# Mutating a helical minibinder against a Sphingomonas hemerythrin-like protein

The starting design was a 67-residue minibinder that laid two helices against a hemerythrin-like domain-containing protein from Sphingomonas. All structures and binding effects here were computed, not measured.

Target sequence: MGLNDMVDYETLMLEHDALTVLATRLIDMVVPDDGMDIGPTRLTAAIAARDALSGALMQHLHTEDSTIYPKLIGGNDASAAAAARQVVAEFKDLIGDWMAYMADWPITRIEAEWPVFRSATMELMRRLNGRVRRENELLYPLALAAAHITLRATPEC

Starting design: RRKPRAEMSDDELLKMFFEEAFEFTRRMRRLLRRLLFLLRRRERRGGRGSEEDEEEIEALYEALIRM

Co-folded model of the target and the binder:
């Protein structure tokens, strides 16, 4: 684990910040409004927020799944590898379910079935938060600990 | 004063969880950025930096691991 790996984790953490902002914005757009029509302005804003999140999310998950997860699973630190396998297994369906959700919810259906759209959106937001928290609180610390151990193992070169 | 969690709606709880994740990531990223700055400085100096820098590097690793 070298300096480039740590730059990758810093970049991924920056992406988590961006995903959190985009997710919170989407949640705000789909909150129930008892006494007000959804309206074309809110419908448009919700779709824009969802589309922005989708682009950032798919890029982020692709980066993680193609770079850090294979490195940790194939690496020499057993705790980091086990944590990586656990997170992959726990969230294995997230990308596919997100893609299905995007395909299932064109504007005409969103307008016609707003409460169902809200429920589907909120469920995916819970799953996204779950993955972000598992990465922040379990995976990334173990990966950084593995980097620290590697640095100590070769200090006098 | 923020509501007790038992009184929060599902929407409020989820937004709070994202806010907590955001705050966690910001703290960790701040530590990591400082660590990377010091490690790059050490590399430019041909290896080990000043005693002060080496002490800070170890403290930052410990802080990151403890989060």
């Amino acid at each position: 684990m070298g300096l480039n790996d740590m730059v990758d984790y810093e970049t991924l953490m920056l992406e988590h910040d961006a995903l959190t902002v985009l997710a919170t914005r989407l949640i705000d757009m789909v909150v129930p409004d008892d006494g007000m029509d959804i309206g074309p302005t809110r419908l448009t804003a919700a779709i824009a927020a969802r589309d922005a999140l989708s682009g950032a999310l798919m890029q982020h998950l692709h980066t993680e799944d193609s770079t850090i997860y294979p490195k940790l699973i194939g690496g020499n630190d057993a705790s980091a590898a086990a944590a990586a396998r656990q997170v992959v297994a726990e969230f294995k369906d997230l990308i596919g379910d997100w893609m299905a959700y995007m395909a299932d919810w064109p504007i005409t259906r969103i307008e016609a079935e707003w409460p169902v759209f809200r429920s589907a959106t909120m469920e995916l937001m819970r799953r996204l938060n779950g993955r972000v928290r598992r990465e922040n609180e379990l995976l990334y610390p173990l990966a950084l600990a593995a980097a620290h151990i590697t640095l100590r193992a070769t200090p006098e070169c | 004063r923020r509501k007790p969690r038992a009184e929060m709606s599902d929407d409020e709880l989820l937004k709070m969880f994202f806010e907590e994740a955001f705050e966690f990531t910001r703290r960790m990223r701040r530590l990591l950025r400082r660590l990377l700055f010091l490690l790059r400085r050490r590399e430019r100096r041909g290896g080990r930096g000043s005693e002060e820098d080496e002490e800070e590097i170890e403290a930052l690793y410990e802080a990151l691991i403890r989060m």

Helix 1 made most of the interface. Its L14 and F18 sat on a hydrophobic patch around target I27 and M125, while its K15, E20 and R29 formed salt bridges with target D28, R133 and D17, respectively. From helix 2, E58 paired with target R152, and Y61 rested against target M6 and H148. Each variant was built on, and compared with, the best design at that point, called the parent.

## F18I, L32S, R33K and E58D

These mutations yielded a binder predicted to grip the target less firmly than the parent. I18 kept target I27 and N129 but lost the ring's reach to T20, A23, M125 and L128. S32 traded packing for a hydrogen bond to target E10, K33 only grazed that glutamate, and the shorter D58 lost the bridge to target R152. Any of these losses could have contributed.

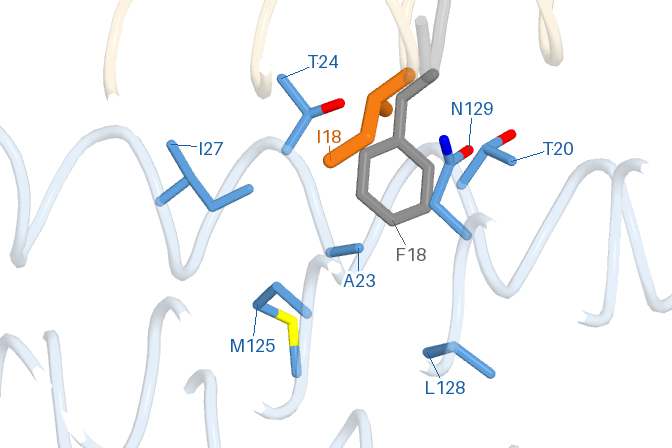
F18I with target T20, A23, I27 and M125; the old side chain is gray, the new one orange and target residues blue. Throughout, dashed lines are the polar contacts of just the one model drawn; the text counts only contacts that most of the models share.

## R33E and E58Q

In predicted binding, this variant was impaired. E33 put a negative charge beside target E10, where arginine had packed, and neutral Q58 gave up the salt bridge to target R152. Poorer charge matching was the likely cause.

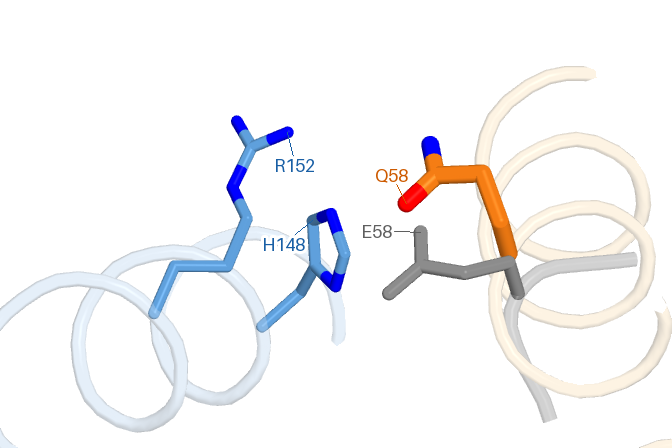
E58Q with target H148 and R152.

## D11E, F18L, E20R and E43K

This set was predicted to underperform the parent by a wide margin. No reliable bound arrangement emerged, so the new contacts were unknown. Plausibly, L18 underfilled the phenylalanine's site, and R20 repelled target R133, formerly a salt-bridge partner.

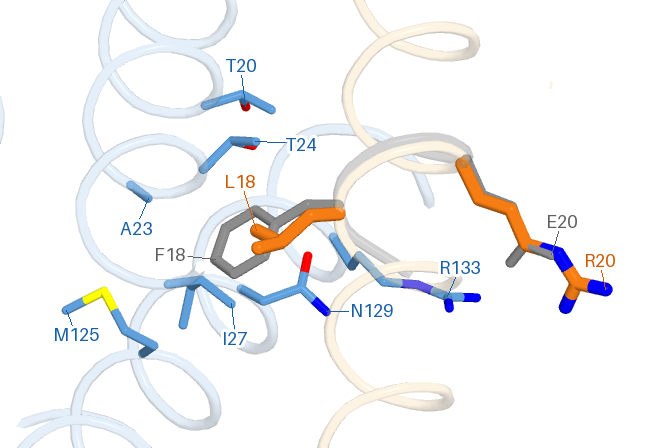
F18L and E20R with target I27, M125 and R133.

## D10N and Y61W

The resulting binder was expected to hold on about as firmly as the parent. W61 kept target M6 and H148 and spread its larger ring over L144, A147 and L151, while N10 lost a marginal contact with target R126. Binder L14 and T25 lost some packing, perhaps offsetting the gain.

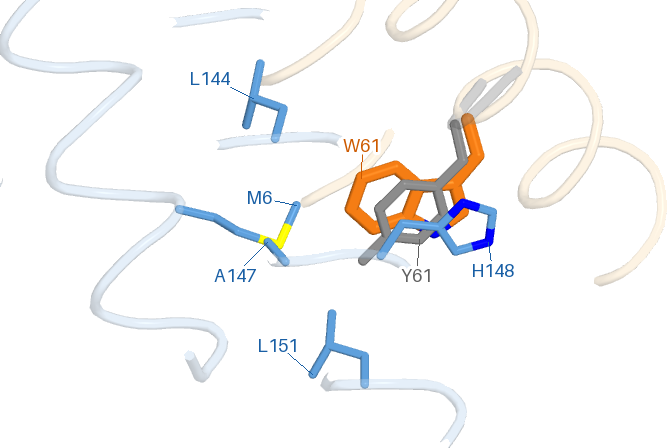
Y61W with target M6, L144, A147, H148 and L151.

## E20Q, L32W, L35I and R40M

Modelled binding was essentially unchanged. Q20 lost the bridge to target R133, suggesting that this pair was dispensable. W32 hydrogen-bonded to the backbone of target M6 and reached L144, whereas I35 lost contact with M6. Binder position 40 remained peripheral.

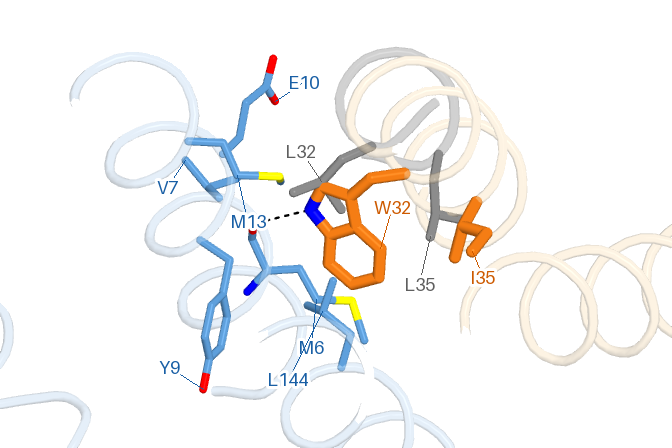
L32W and L35I with target M6, M13 and L144.

## K15R, F17L, R29F and R40I

This combination fell far below the parent in the predictions and could not be placed on the target with confidence. Binder F17 and R40 had been marginal, but K15 and R29 had bridged to target D28 and D17. Arginine preserved the charge at 15, making the uncharged F29 a reasonable, unproven suspect.

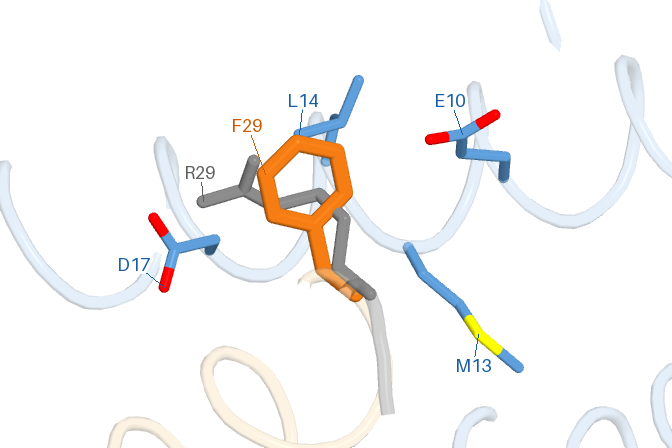
R29F with target E10, M13, L14 and D17.

## E20K, L32F, R33E and L39Q

These changes gave a weaker predicted grip. F32 reached target M6 and L144, and Q39 stayed on target L3. However, K20 lost the bridge to target R133, and E33 again faced the like-charged target E10. The charge reversals may have outweighed any packing gained.

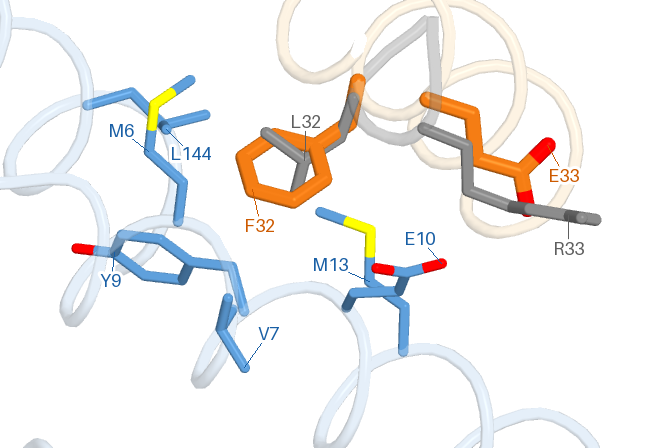
L32F and R33E with target M6, Y9, E10 and L144.

## L14Q and R33I

Computed binding was severely impaired, leaving no trustworthy model of the complex. Binder L14 had nestled among target I27, M122, M125 and R126, a largely greasy site probably ill suited to glutamine. R33I also removed a positive charge near target E10, so the blame could not be assigned.

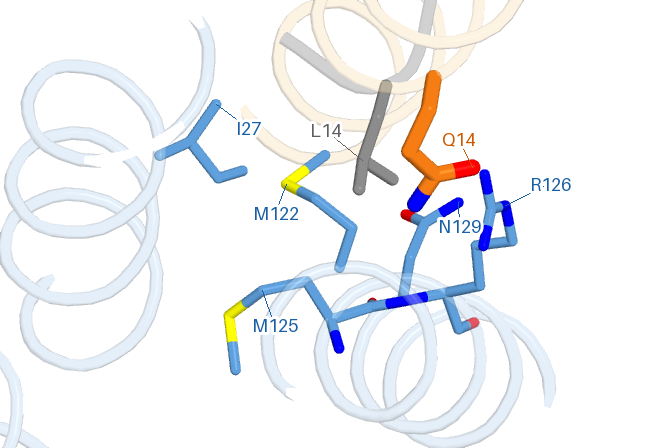
L14Q with target I27, M122, M125 and R126.

## R29W and Y61R

This pair was predicted to underperform the parent. W29 lay against target E10 and M13 but could not replace the bridge to D17. R61 left target M6 and H148 and merely brushed I149 and T150. Both losses probably counted, and the starting design remained the parent.

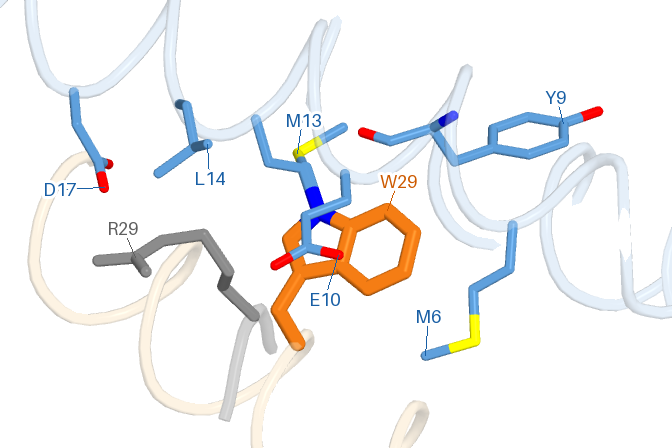
R29W with target E10, M13, L14 and D17.

## A21T and F22R

These mutations yielded a binder predicted to grip far more firmly, and it became the parent. Where alanine had hardly made contact, T21 fitted against target T20, V132 and R133 and hydrogen-bonded to N129. R22 replaced a ring lying on acidic target D17 with a salt bridge. Binder R26 also paired with D17, while binder R29 switched to target E10. Filling a gap and matching a charge both looked helpful, though neither was tested alone.

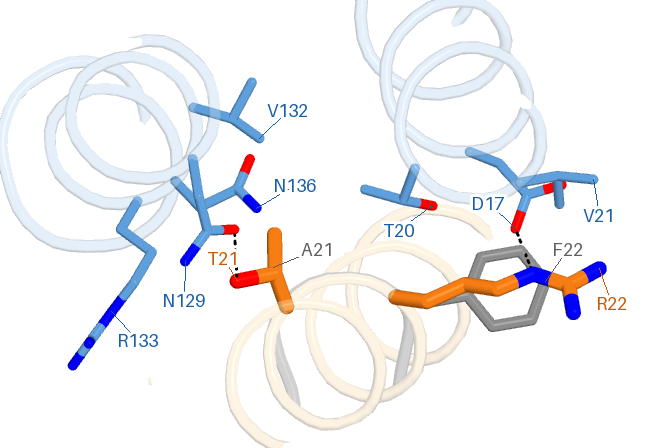
A21T and F22R with target D17, T20, N129 and V132.

## L14M and F17S

Predicted binding stayed about level with the new parent. M14 kept leucine's contacts with target I27, M122, M125 and R126, consistent with a site accepting different hydrophobic side chains. S17 turned a glancing contact with target N129 into a hydrogen bond, without net benefit. Neither was kept.

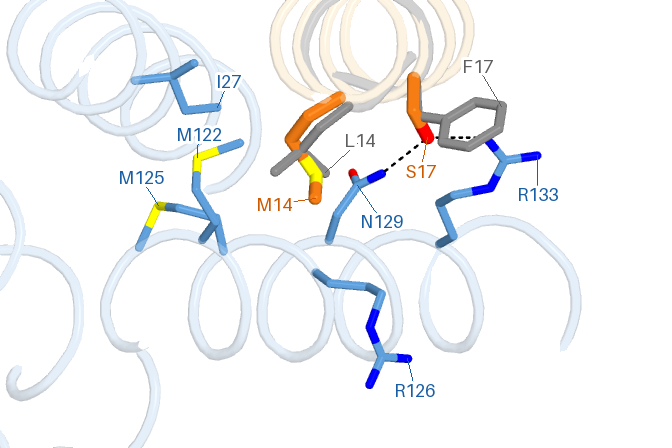
L14M and F17S with target I27, M122, M125 and N129.

## F17L and R29H

This pair outperformed the parent in the predictions and was carried forward. L17 remained peripheral. H29 exchanged the salt bridge to target E10 for a hydrogen bond and packing, retaining target M13 and L14. With binder R22 and R26 now serving target D17, position 29 may no longer have needed arginine, though the contacts did not clearly explain the gain.

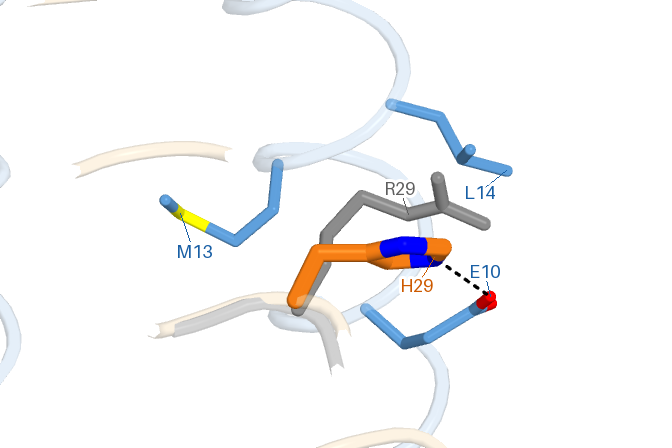
R29H with target E10, M13 and L14.

## L32F, L39E, Y61W and R66H

This set produced a firmer modelled grip and became the parent. F32 added target M6, E10 and M13 to leucine's contacts, and W61 extended from target H148 to M6, L144 and A147. E39 kept target L3, reached L151 and bridged to R152. Binder position 66 stayed off the interface. L32F and Y61W had each appeared in variants that brought no gain, so E39 or the combination may have mattered.

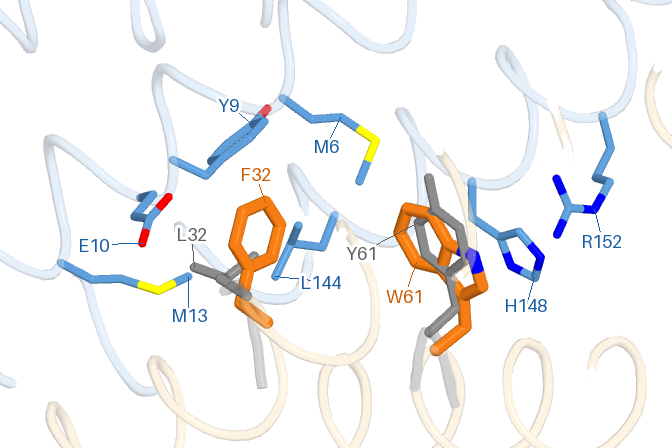
L32F and Y61W with target M6, Y9, M13, L144 and H148.

## F24Q and W61E

Binding was predicted to suffer. Q24 kept its packing on target N136 and E137 and added hydrogen bonds to both. E61 bonded to target H148 and R152 but abandoned M6, L144 and A147. The new polar contacts apparently did not repay the lost hydrophobic cover, perhaps because polar groups must shed water to bind.

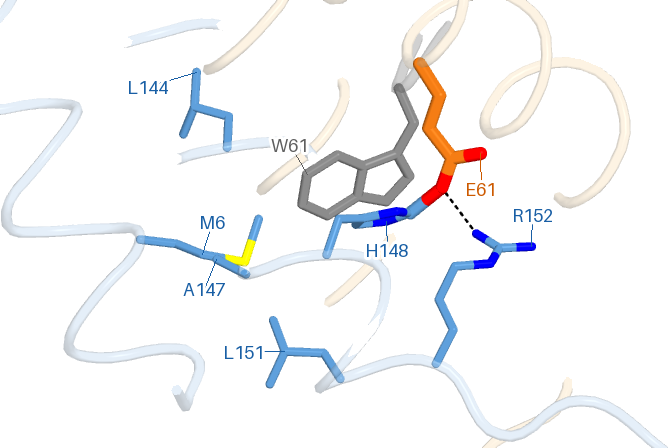
W61E with target M6, L144, A147, H148 and R152.

## M28Q, F32L, L36M and R42K

This variant roughly matched the parent in predicted binding and was not kept. Q28 stayed on target M13 and hydrogen-bonded to the backbone of N136. L32 lost target L144, and M36 shifted from target L3 to M6 and V7. K42 avoided arginine's close approach to the like-charged target R152, with no overall reward.

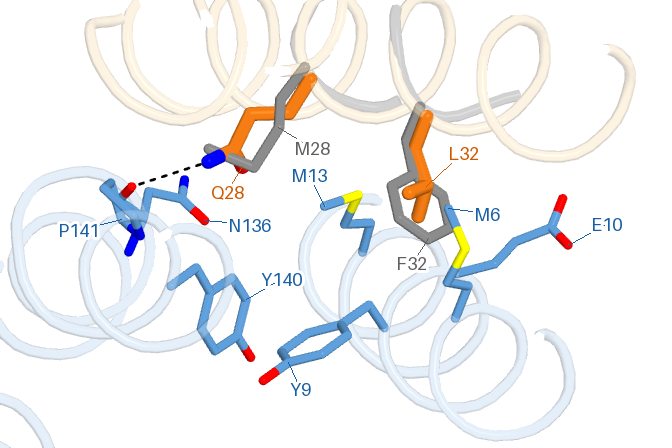
F32L and M28Q with target M6, Y9, M13 and N136.

## F32L and R48E

These mutations left the expected grip about as firm as before, and the parent stayed. Binder position 48, in the loop, made no lasting target contact either way. L32 again lost target L144 while holding M6, Y9, E10 and M13, suggesting that an aromatic ring was optional here.

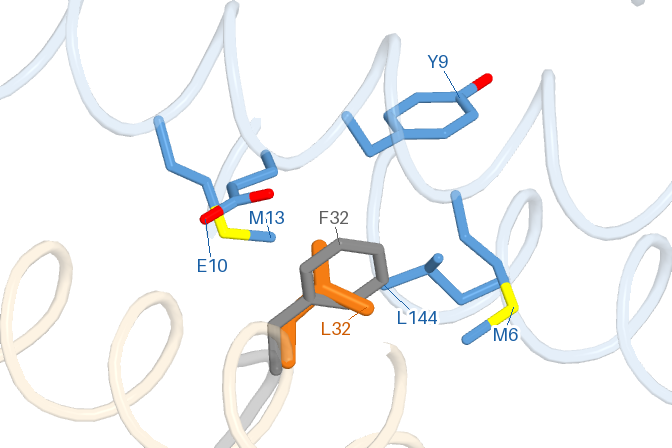
F32L with target M6, Y9, E10, M13 and L144.

## The final design and what the target wants

The best design carried F17L, A21T, F22R, R29H, L32F, L39E, Y61W and R66H, and was predicted to bind far better than the start.

Final sequence: RRKPRAEMSDDELLKMLFEETREFTRRMHRLFRRLLFLERRRERRGGRGSEEDEEEIEALWEALIHM

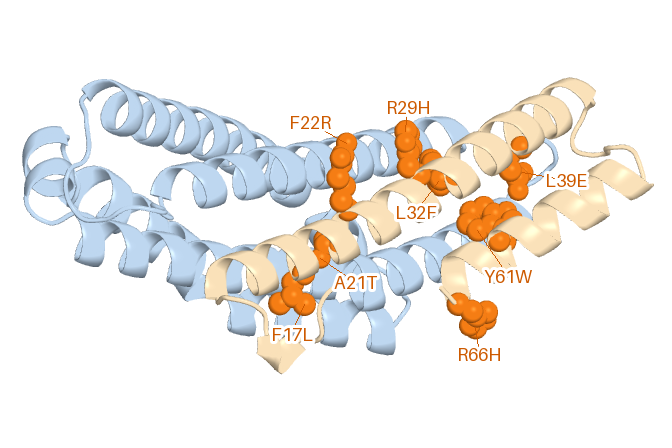
The final complex, with the target pale blue, the binder pale orange and side chains that differ from the start as orange spheres.

The predictions favored hydrophobic anchors at both ends of the interface. Near target I27 and M125, that meant leucine or methionine at binder position 14 and phenylalanine at 18. Near target M6 and L144, it meant leucine or an aromatic at binder position 32 and an aromatic at 61.

Between them, the largest predicted gain came from binder T21 and R22 together, facing target N129 and D17. The favored design also met target E10 with H29 and R33, and target R152 with E39 and E58.

The predictions disfavored variants with a smaller side chain at binder position 18, glutamine at 14, serine at 32, a positive charge at 20, phenylalanine or tryptophan at 29, an acid at 33, a charge at 61 or a broken salt bridge at 58. Each came alongside other mutations, so these individual warnings remain inferences.